The target is the plasmid stabilization system protein: MVTVAYHPHFEKTIRKISDARVREHVKQQIIKVIENPSTGKPMRYCRKQTREVYIPPFRLSYWYDKRQDTIVFLALYHKDEQ

The starting antibody Fv, numbered sequentially along each chain, is: VH: QVQLVQSGAEVKKPGSSVKVSCKASGGSVYSTVNSWVRQAPGQGLEWMGWILLMLDWTNYAQKFQGRVIITADESSNTAYMELNSLKSEDTAVYYCAKPGGEKGGLIPMGFPLPFDIWGQGTMVTVSS VL: DIVLTQTPLSLPVSLGDQASISCRSSQSLLGSSGNSLLHWYLQKPGQSPKLLIYKASNRASGVPDRFSGSGSGTDFTLKISRVEAEDLGVYFCSQTYTKDSITFGAGTKLELK

Predicted structure:
């Protein structure tokens, strides 16, 4: 089990999801990442150790350092906002 | 500094239920795991379960699955543990516990952190 | 469930003695990063448990340096280099290797001879 932390802004984004079905799906995807941090797609070099998971219409962005066994949840954003 | 203050001692009859509260101050019940651990008189510590309210994510120890309900209410910043179908073997001190708070502007969810902050304990006595 | 076996269950000491408490896990607690997810608590009489050591060897804030933890995988040791009166109580090891099966050792009572 990895060490998990997040930015306070990330927490606020989760609570602002108004559709209950979407919010539940997002929460389940976050849980899946916590249980298997390598699930997300690695990002390009300039976003070192960052991974993303598609959760339509959103992208879940997180930082994963395998050496420190640590996840930091960075952002949940709409795919058109990247 | 985060503090956890629990509700007062309770005396219950077998077959009834108890709901213990744990009010947090200086920290959030929403953001990090809230765990419950009990200790029967003269016995060791027994983890019951936890909730991470931000994700509506609960996990219960197998022994208590089906009898325990852990919830939290963000508006009162309070976590709760309800234990149903009480037996005399459930006589114990019930503790709420949390991992440590913010570090470097980040909020830890609590996995796989140990419990750094403990409530004062709530004695629940089950007797007929 | 992961079983943690503590030895001894009772450890009589004189003040100033070195004390050593063992915790053995039924399976490896070694995470992918090389950290072992084994922690130590002290419970003084009439008090809530207090965290002493996390991830096998890291002292919690405010814990004196006479406390040290060691070990990896399945075998862990807590040492107190010079026992003081405030160190008396029950020591528990605990593991957080899985999120849904957190367990404790039975405890080791550190008490005066």
């Amino acid at each position: 089990m990895v060490t998990v932390a997040y930015h306070p802004h990330f927490e606020k984004t989760i609570r602002k999801i108004s559709d209950a079905r979407v919010r539940e799906h997002v929460k389940q995807q976050i849980i899946k990442v916590i249980e298997n941090p390598s699930t997300g797609k690695p990002m390009r070099y300039c976003r070192k150790q960052t991974r993303e998971v598609y959760i339509p219409p959103f992208r879940l962005s997180y930082w994963y350092d395998k050496r420190q066994d640590t996840i930091v949840f960075l952002a949940l954003y709409h795919k058109d906002e990247q | 500094q985060v503090q956890l203050v629990q509700s007062g001692a309770e005396v219950k009859k077998p077959g009834s239920s108890v709901k213990v509260s744990c009010k947090a101050s200086g920290g959030s019940v929403y953001s990090t795991v809230n765990s419950w651990v009990r200790q029967a008189p003269g016995q060791g510590l027994e983890w019951m379960g936890w909730i991470l309210l931000m994700l509506d994510w609960t996990n219960y120890a197998q022994k208590f699955q089906g009898r325990v309900i852990i919830t939290a209410d963000e508006s009162s910043n309070t976590a709760y543990m309800e234990l149903n179908s009480l037996k005399s073997e459930d006589t114990a001190v019930y503790y709420c516990a949390k991992p440590g708070g913010e570090k470097g502007g980040l909020i830890p969810m609590g996995f796989p952190l140990p419990f750094d902050i403990w409530g004062q304990g709530t004695m629940v006595t089950v007797s007929s | 469930d992961i079983v943690l076996t503590q030895t001894p269950l009772s450890l009589p000491v004189s003040l100033g003695d070195q004390a050593s408490i063992s915790c053995r896990s039924s399976q490896s607690l070694l995470g992918s990063s090389g950290n072992s997810l084994l922690h130590w608590y002290l419970q003084k009489p009439g008090q809530s448990p207090k965290l002493l050591i996390y991830k096998a060897s890291n002292r919690a804030s405010g814990v004196p340096d006479r406390f040290s933890g060691s070990g990896s995988g399945t075998d862990f040791t807590l040492k107190i280099s010079r026992v003081e009166a405030e160190d008396l109580g029950v020591y528990f090891c605990s593991q957080t290797y899985t999120k849904d099966s957190i367990t404790f050792g039975a405890g080791t009572k550190l008490e005066l001879k």

All structures and binding effects described here come from computation rather than measurement.

## Step 1: light Y97F

Light Tyr97, in CDR-L3, only grazes the target's Met1. Swapping it for phenylalanine leaves predicted binding essentially unchanged, and the starting design remains the running best. The new ring brushes Met1 just as lightly, which suggests that the tyrosine hydroxyl contributes little here.

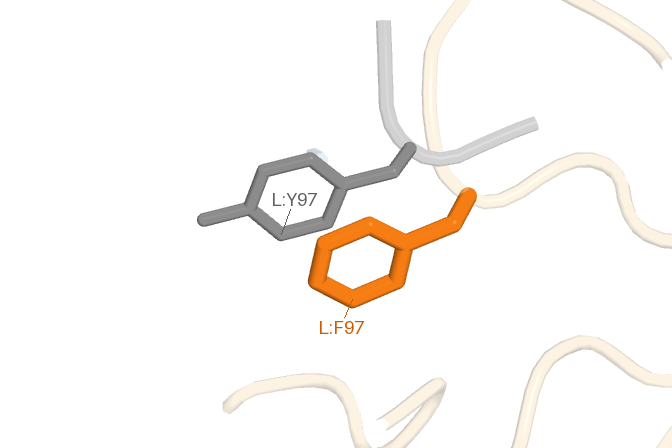
Light Y97F, with the old side chain in gray and the new in orange; target residues are blue in close-ups, but none is near enough to appear here. These views use one predicted model apiece and draw its polar contacts as dashes; only those that persist from model to model count as bonds in the text.

## Step 2: light L37F

Light Leu37, in CDR-L1, also makes only glancing contact with the target's Met1. With phenylalanine in its place, the design ranks about level with the running best, and the swap is dropped. The ring skims target Met1 and Asp69, and light Ser33 gains a backbone hydrogen bond to Asp69. These peripheral additions seem too small to matter.

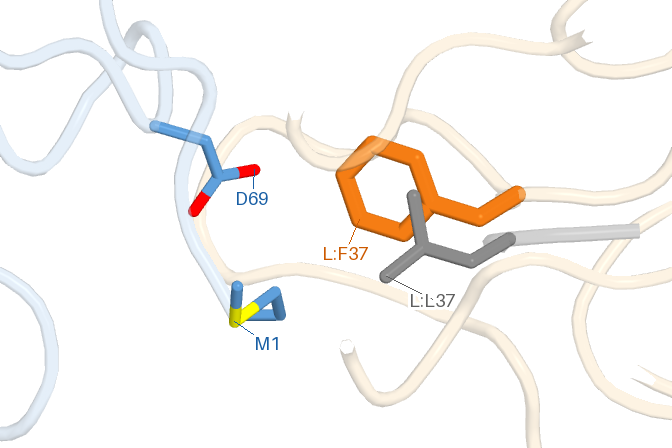
Light L37F, shown with target Met1 and Asp69.

## Step 3: heavy I107T

Heavy Ile107, in CDR-H3, forms a backbone-to-backbone hydrogen bond with the target's strand residue Tyr6 and rests its side chain against Tyr6 and Pro8. Threonine is predicted to diminish binding and is not kept.

The backbone bond and Tyr6 packing survive, but the Pro8 contact goes. Heavy Ser31 settles against Tyr6 while losing its hydrogen bond to target Glu11, and heavy Met109 parts from target Ile34. A hydroxyl may be poorly accommodated beside these rings, although the contacts do not single out a cause.

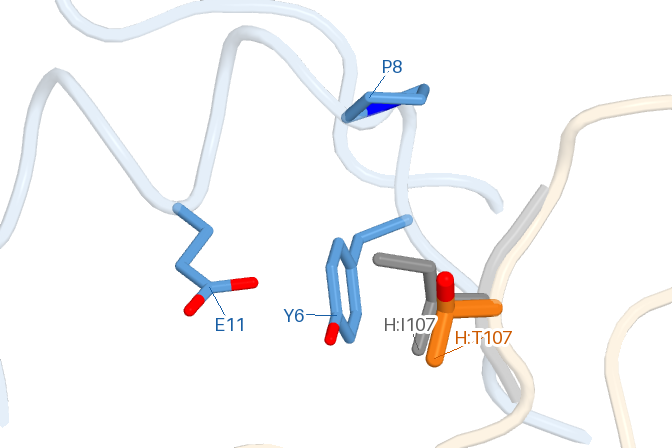
Heavy I107T, shown with target Tyr6, Pro8 and Glu11.

## Step 4: heavy L55Y/G110L and light Y97N

Heavy Leu55, in CDR-H2, lies against Lys27, Ile30 and Ile31 on a target helix. Heavy Gly110, in CDR-H3, grazes target Val4, and light Tyr97 grazes target Met1. The combination scores far below the running best and is discarded.

The complex cannot be modelled with confidence, so there are no reliable new contacts to read. Tyrosine might be too large for the site that leucine fills, or a leucine at heavy 110 might strain the loop, but no single swap can be blamed.

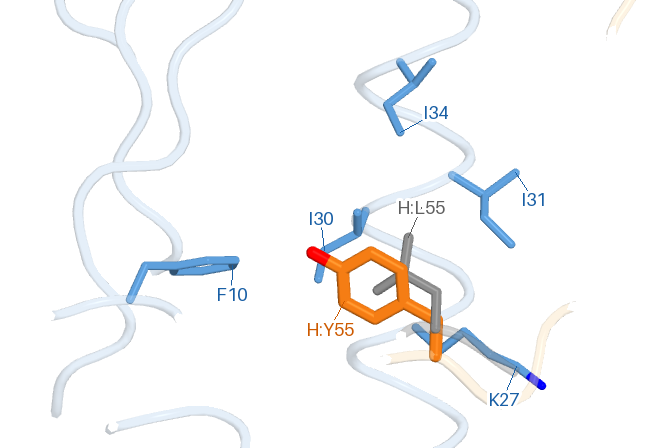
Heavy L55Y, shown with target Phe10, Lys27, Ile30, Ile31 and Ile34.

## Step 5: heavy Y30N/L113V and light L37I

Heavy Tyr30, in CDR-H1, leans on the target's helical Glu11 and Arg15. Heavy Leu113, in CDR-H3, has no lasting target contact, and light Leu37 just reaches target Met1. Together the swaps make no appreciable difference to the ranking, so the running best stands.

Heavy Asn30 hydrogen-bonds to Glu11, neither heavy Val113 nor light Ile37 engages the target, and heavy Met109 loses its packing against target Ile34. On this charged patch, a polar bond may compensate for the missing ring.

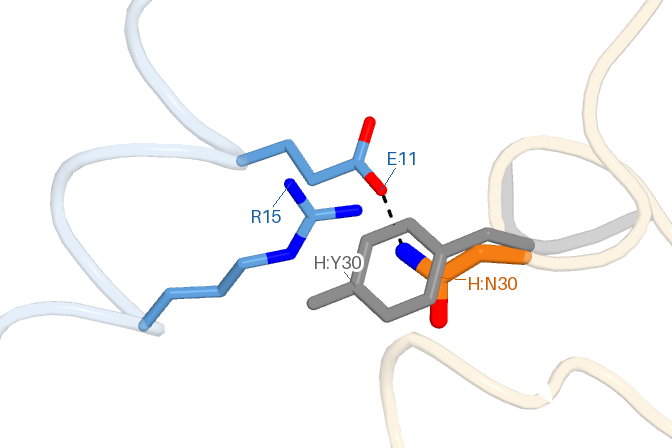
Heavy Y30N, shown with target Glu11 and Arg15.

## Step 6: light S33N

Light Ser33, in CDR-L1, sits against Gln68 and the neighbouring Asp69 of the target. Asparagine scores on a par with serine and is not adopted. It packs against Gln68 and hydrogen-bonds to that residue's backbone, but no longer rests on Asp69. The exchange is probably an even one, since a hydrogen bond at an interface's edge must compete with water.

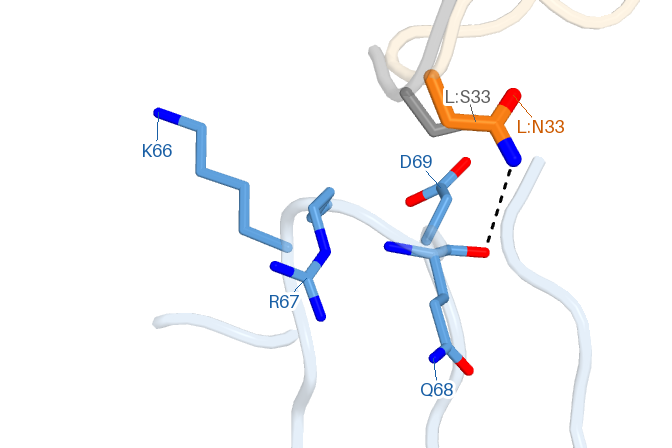
Light S33N, shown with target Lys66, Arg67, Gln68 and Asp69.

## Step 7: heavy P108Y

Heavy Pro108, in CDR-H3, passes over the target's strand residues Val4 and Ala5 with little contact. Tyrosine is predicted to boost binding, and this design becomes the running best.

The ring lies against target Thr3 and Ala5, and heavy Leu106 now packs on Ala5 too. Alternate side chains of a strand point the same way, so these small residues plausibly offer a shallow platform for a broad aromatic group. The added packing appears to outweigh the loss of a backbone hydrogen bond between heavy Phe111 and target Val4.

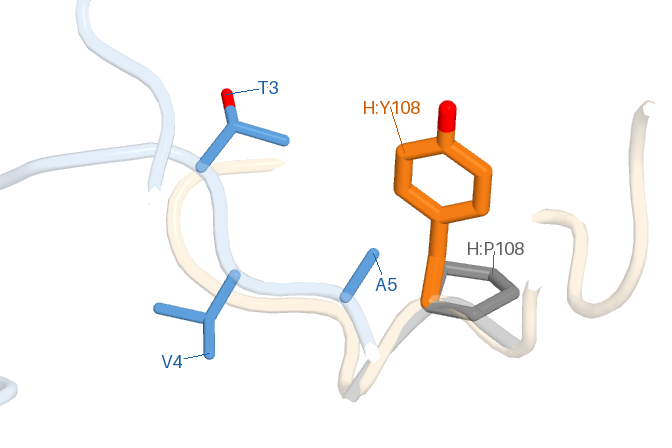
Heavy P108Y, shown with target Thr3, Val4 and Ala5.

## Step 8: heavy G110V/P112N and light G31R

In the running best, heavy Gly110 skims target Val4, heavy Pro112 in CDR-H3 rests on target Met1 and Val2, and light Gly31 in CDR-L1 makes no steady contact. The combination ranks better, and all three swaps are carried forward.

Heavy Asn112 packs against target Met1 and Thr3, hydrogen-bonding to the backbone of the former and to Thr3 as well. Light Arg31 reaches Met1 and forms a salt bridge with target Asp69. Heavy Val110 still only skims Val4. Elsewhere, heavy Met54 picks up target Phe10 and heavy Trp57 picks up target Glu35, while heavy Glu74 drifts near the like charge of target Glu11. The new polar pairings are a likely source of the gain, but this step cannot divide the credit.

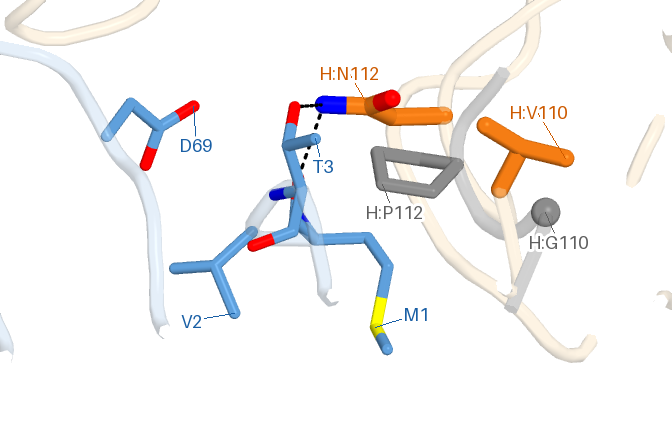
Heavy P112N and G110V, shown with target Met1, Val2, Thr3 and Asp69.

## Step 9: heavy V110G

This swap returns heavy Val110, with its faint contact to target Val4, to glycine. The result scores above the running best and replaces it.

Glycine hardly touches Val4 either, but neighbouring heavy Phe111 now packs against target Ile34, and heavy Glu74 is no longer close to target Glu11. Glycine probably lets the loop adopt a shape that branched valine resists. The comparison also indicates that the previous gain came from heavy Asn112, light Arg31 or both, in spite of the valine.

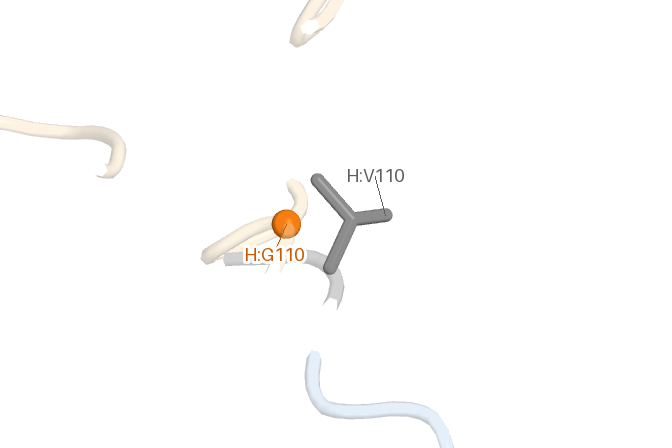
Heavy V110G, with no target residue near enough to be drawn.

## Step 10: heavy L106A

Heavy Leu106, in CDR-H3, covers the target's Ala5, His7 and Val72. Trimming it to alanine has no clear effect on predicted binding, and leucine stays. The methyl group makes only faint contact with target Ala5, Tyr6 and His7. The contacts do not explain why so much packing can be given up so cheaply.

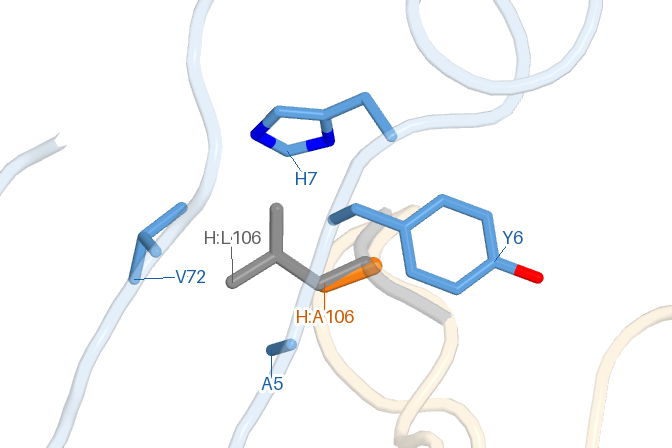
Heavy L106A, shown with target Ala5, Tyr6, His7 and Val72.

## Step 11: heavy M54L

Heavy Met54, in CDR-H2, nestles against the target's Tyr6, Phe10 and Glu11. Leucine ranks much the same, leaving the running best in place. It keeps Tyr6 and Glu11 but falls short of Phe10, while heavy Asn112 gains packing against target Thr3. Either medium-sized hydrophobic side chain seems adequate for this site.

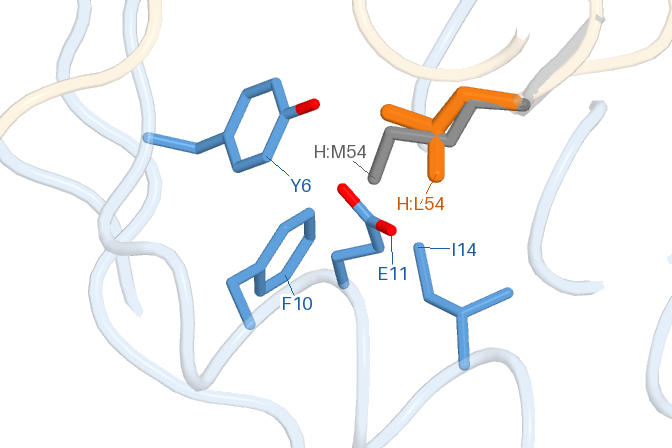
Heavy M54L, shown with target Tyr6, Phe10, Glu11 and Ile14.

## Step 12: heavy S31H

Heavy Ser31, in CDR-H1, makes a backbone hydrogen bond with target Tyr6 and also hydrogen-bonds to target Glu11. Histidine is predicted neither to boost nor to diminish binding, and is set aside. The backbone bond persists, while the imidazole packs against both residues without bonding to Glu11. Extra surface apparently makes up for the lost polar contact.

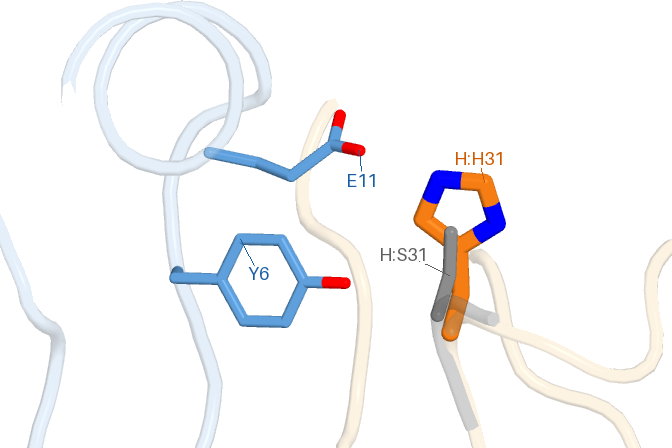
Heavy S31H, shown with target Tyr6 and Glu11.

## Step 13: heavy I107G

This swap removes the side chain of heavy Ile107, which packs on target Tyr6 and Pro8 beside its backbone bond to Tyr6. The design scores about even with the running best, which is retained.

Glycine keeps only the backbone bond. Heavy Ser31 rearranges its bonding to Tyr6, packs against it and releases target Glu11. Heavy Met54 leaves target Phe10, and heavy Asn112 packs on target Thr3. Since glycine also gives up Pro8, that loss alone is unlikely to explain threonine's result in step 3. Threonine's hydroxyl, or the different background then, may account for the contrast.

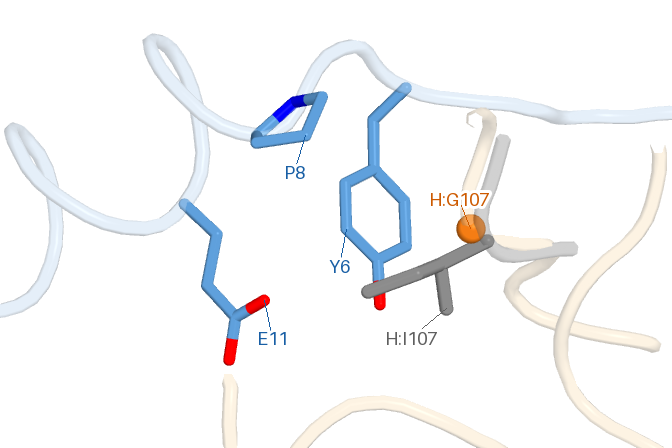
Heavy I107G, shown with target Tyr6, Pro8 and Glu11.

## Step 14: heavy I107W and light R31D/T98V

Heavy Ile107 contacts target Tyr6 and Pro8, light Arg31 packs on target Met1 and pairs with Asp69, and light Thr98 in CDR-L3 grazes Met1. This set ranks worse than the running best and goes no further.

Tryptophan preserves the isoleucine's contacts and reaches target Glu11, but heavy Ser31 loses its bond to that glutamate. Light Asp31 and Val98 make no steady contact. Met1 also loses packing from heavy Phe111 and a backbone bond from light Tyr97. Replacing a salt bridge with an acid near Asp69 is a plausible cause, though the other swaps may share responsibility.

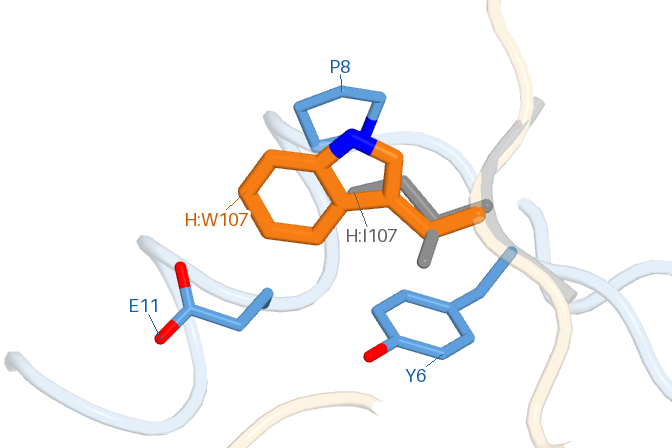
Heavy I107W, shown with target Tyr6, Pro8 and Glu11.

## Step 15: heavy Y30H and light R31K/T98L

Heavy Tyr30 rests on target Glu11 and Arg15, light Arg31 engages target Met1 and Asp69, and light Thr98 lightly touches Met1. Predicted binding holds steady with these swaps, and none is carried forward.

Heavy His30 packs on and hydrogen-bonds to Glu11, light Leu98 stays clear of the target, and light Lys31 keeps the Asp69 salt bridge without the Met1 packing. Heavy Glu74 again nears Glu11, and heavy Asn112 packs on target Thr3. Read alongside step 14, this suggests that positive charge at light 31 matters more than which residue supplies it.

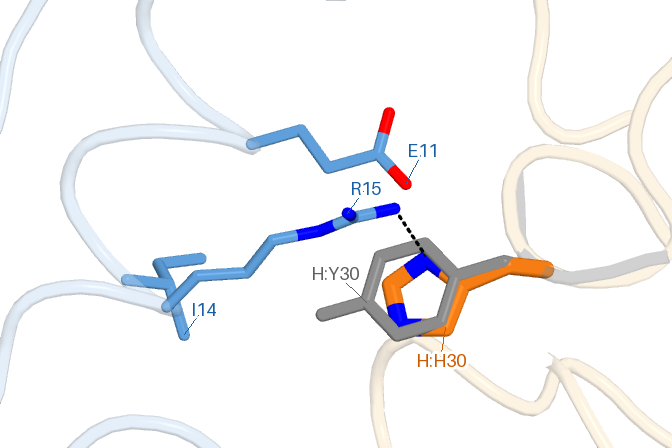
Heavy Y30H, shown with target Glu11, Ile14 and Arg15.

## Step 16: heavy F111G

Heavy Phe111, in CDR-H3, lies across the target's Met1, Val4 and Ile34. Glycine ranks about equally, and phenylalanine is kept. Only a faint contact with Met1 remains. Heavy Met109 shifts from target Phe73 toward Met1, and heavy Met54 trades target Phe10 for Ile14. These flexible methionines may partly compensate, but the contacts leave the tolerance largely unexplained.

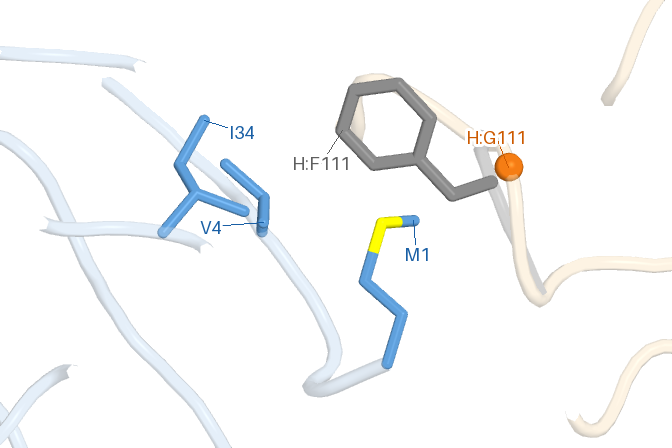
Heavy F111G, shown with target Met1, Val4 and Ile34.

## The resulting design

The best design overall comes from step 9 and carries heavy P108Y/P112N and light G31R. It ranks far better than the start, and its interface is modelled with confidence.

Its sequence is: VH: QVQLVQSGAEVKKPGSSVKVSCKASGGSVYSTVNSWVRQAPGQGLEWMGWILLMLDWTNYAQKFQGRVIITADESSNTAYMELNSLKSEDTAVYYCAKPGGEKGGLIYMGFNLPFDIWGQGTMVTVSS VL: DIVLTQTPLSLPVSLGDQASISCRSSQSLLRSSGNSLLHWYLQKPGQSPKLLIYKASNRASGVPDRFSGSGSGTDFTLKISRVEAEDLGVYFCSQTYTKDSITFGAGTKLELK

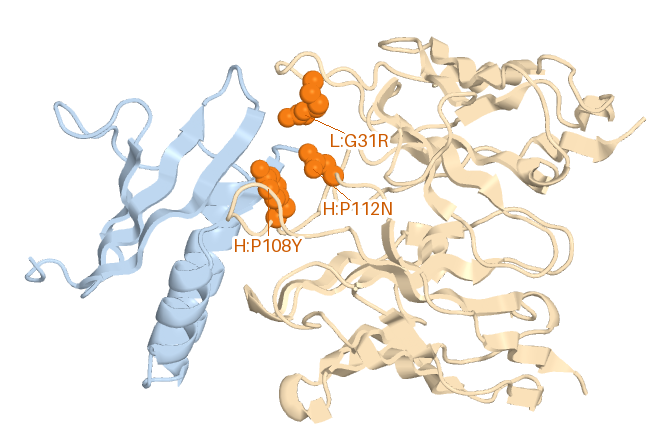
The final complex, with the target in pale blue, the binder in pale orange and the side chains that differ from the start as orange spheres.

## What the target wants

The predictions favor a CDR-H3 that runs along the target's first strand, with backbone bonds from heavy 107 to Tyr6 and from heavy 109 to Val4. An aromatic ring at heavy 108 over target Thr3 and Ala5 is the best-supported addition, and heavy 110 is better left as glycine. They also favor, as a pair, an amide at heavy 112 that bonds to target Met1 and Thr3 and a positive side chain at light 31 facing target Asp69.

Heavy Leu55, Trp57 and Met109 supply hydrophobic cover for the target's Ile30, Ile31 and Ile34. Salt bridges join heavy Asp56 to target Lys27, heavy Glu74 to target Arg15, and light Lys99 to target Glu35. These contacts persist from start to finish, though none is tested alone. Heavy 30, 31, 54, 106 and 111 and light 33, 37 and 97 accept at least one alternative with little predicted change.

The predictions argue against threonine at heavy 107 and valine at heavy 110. Tyrosine at heavy 55 and an acid at light 31 also deserve caution, although each appears only in combination with other swaps.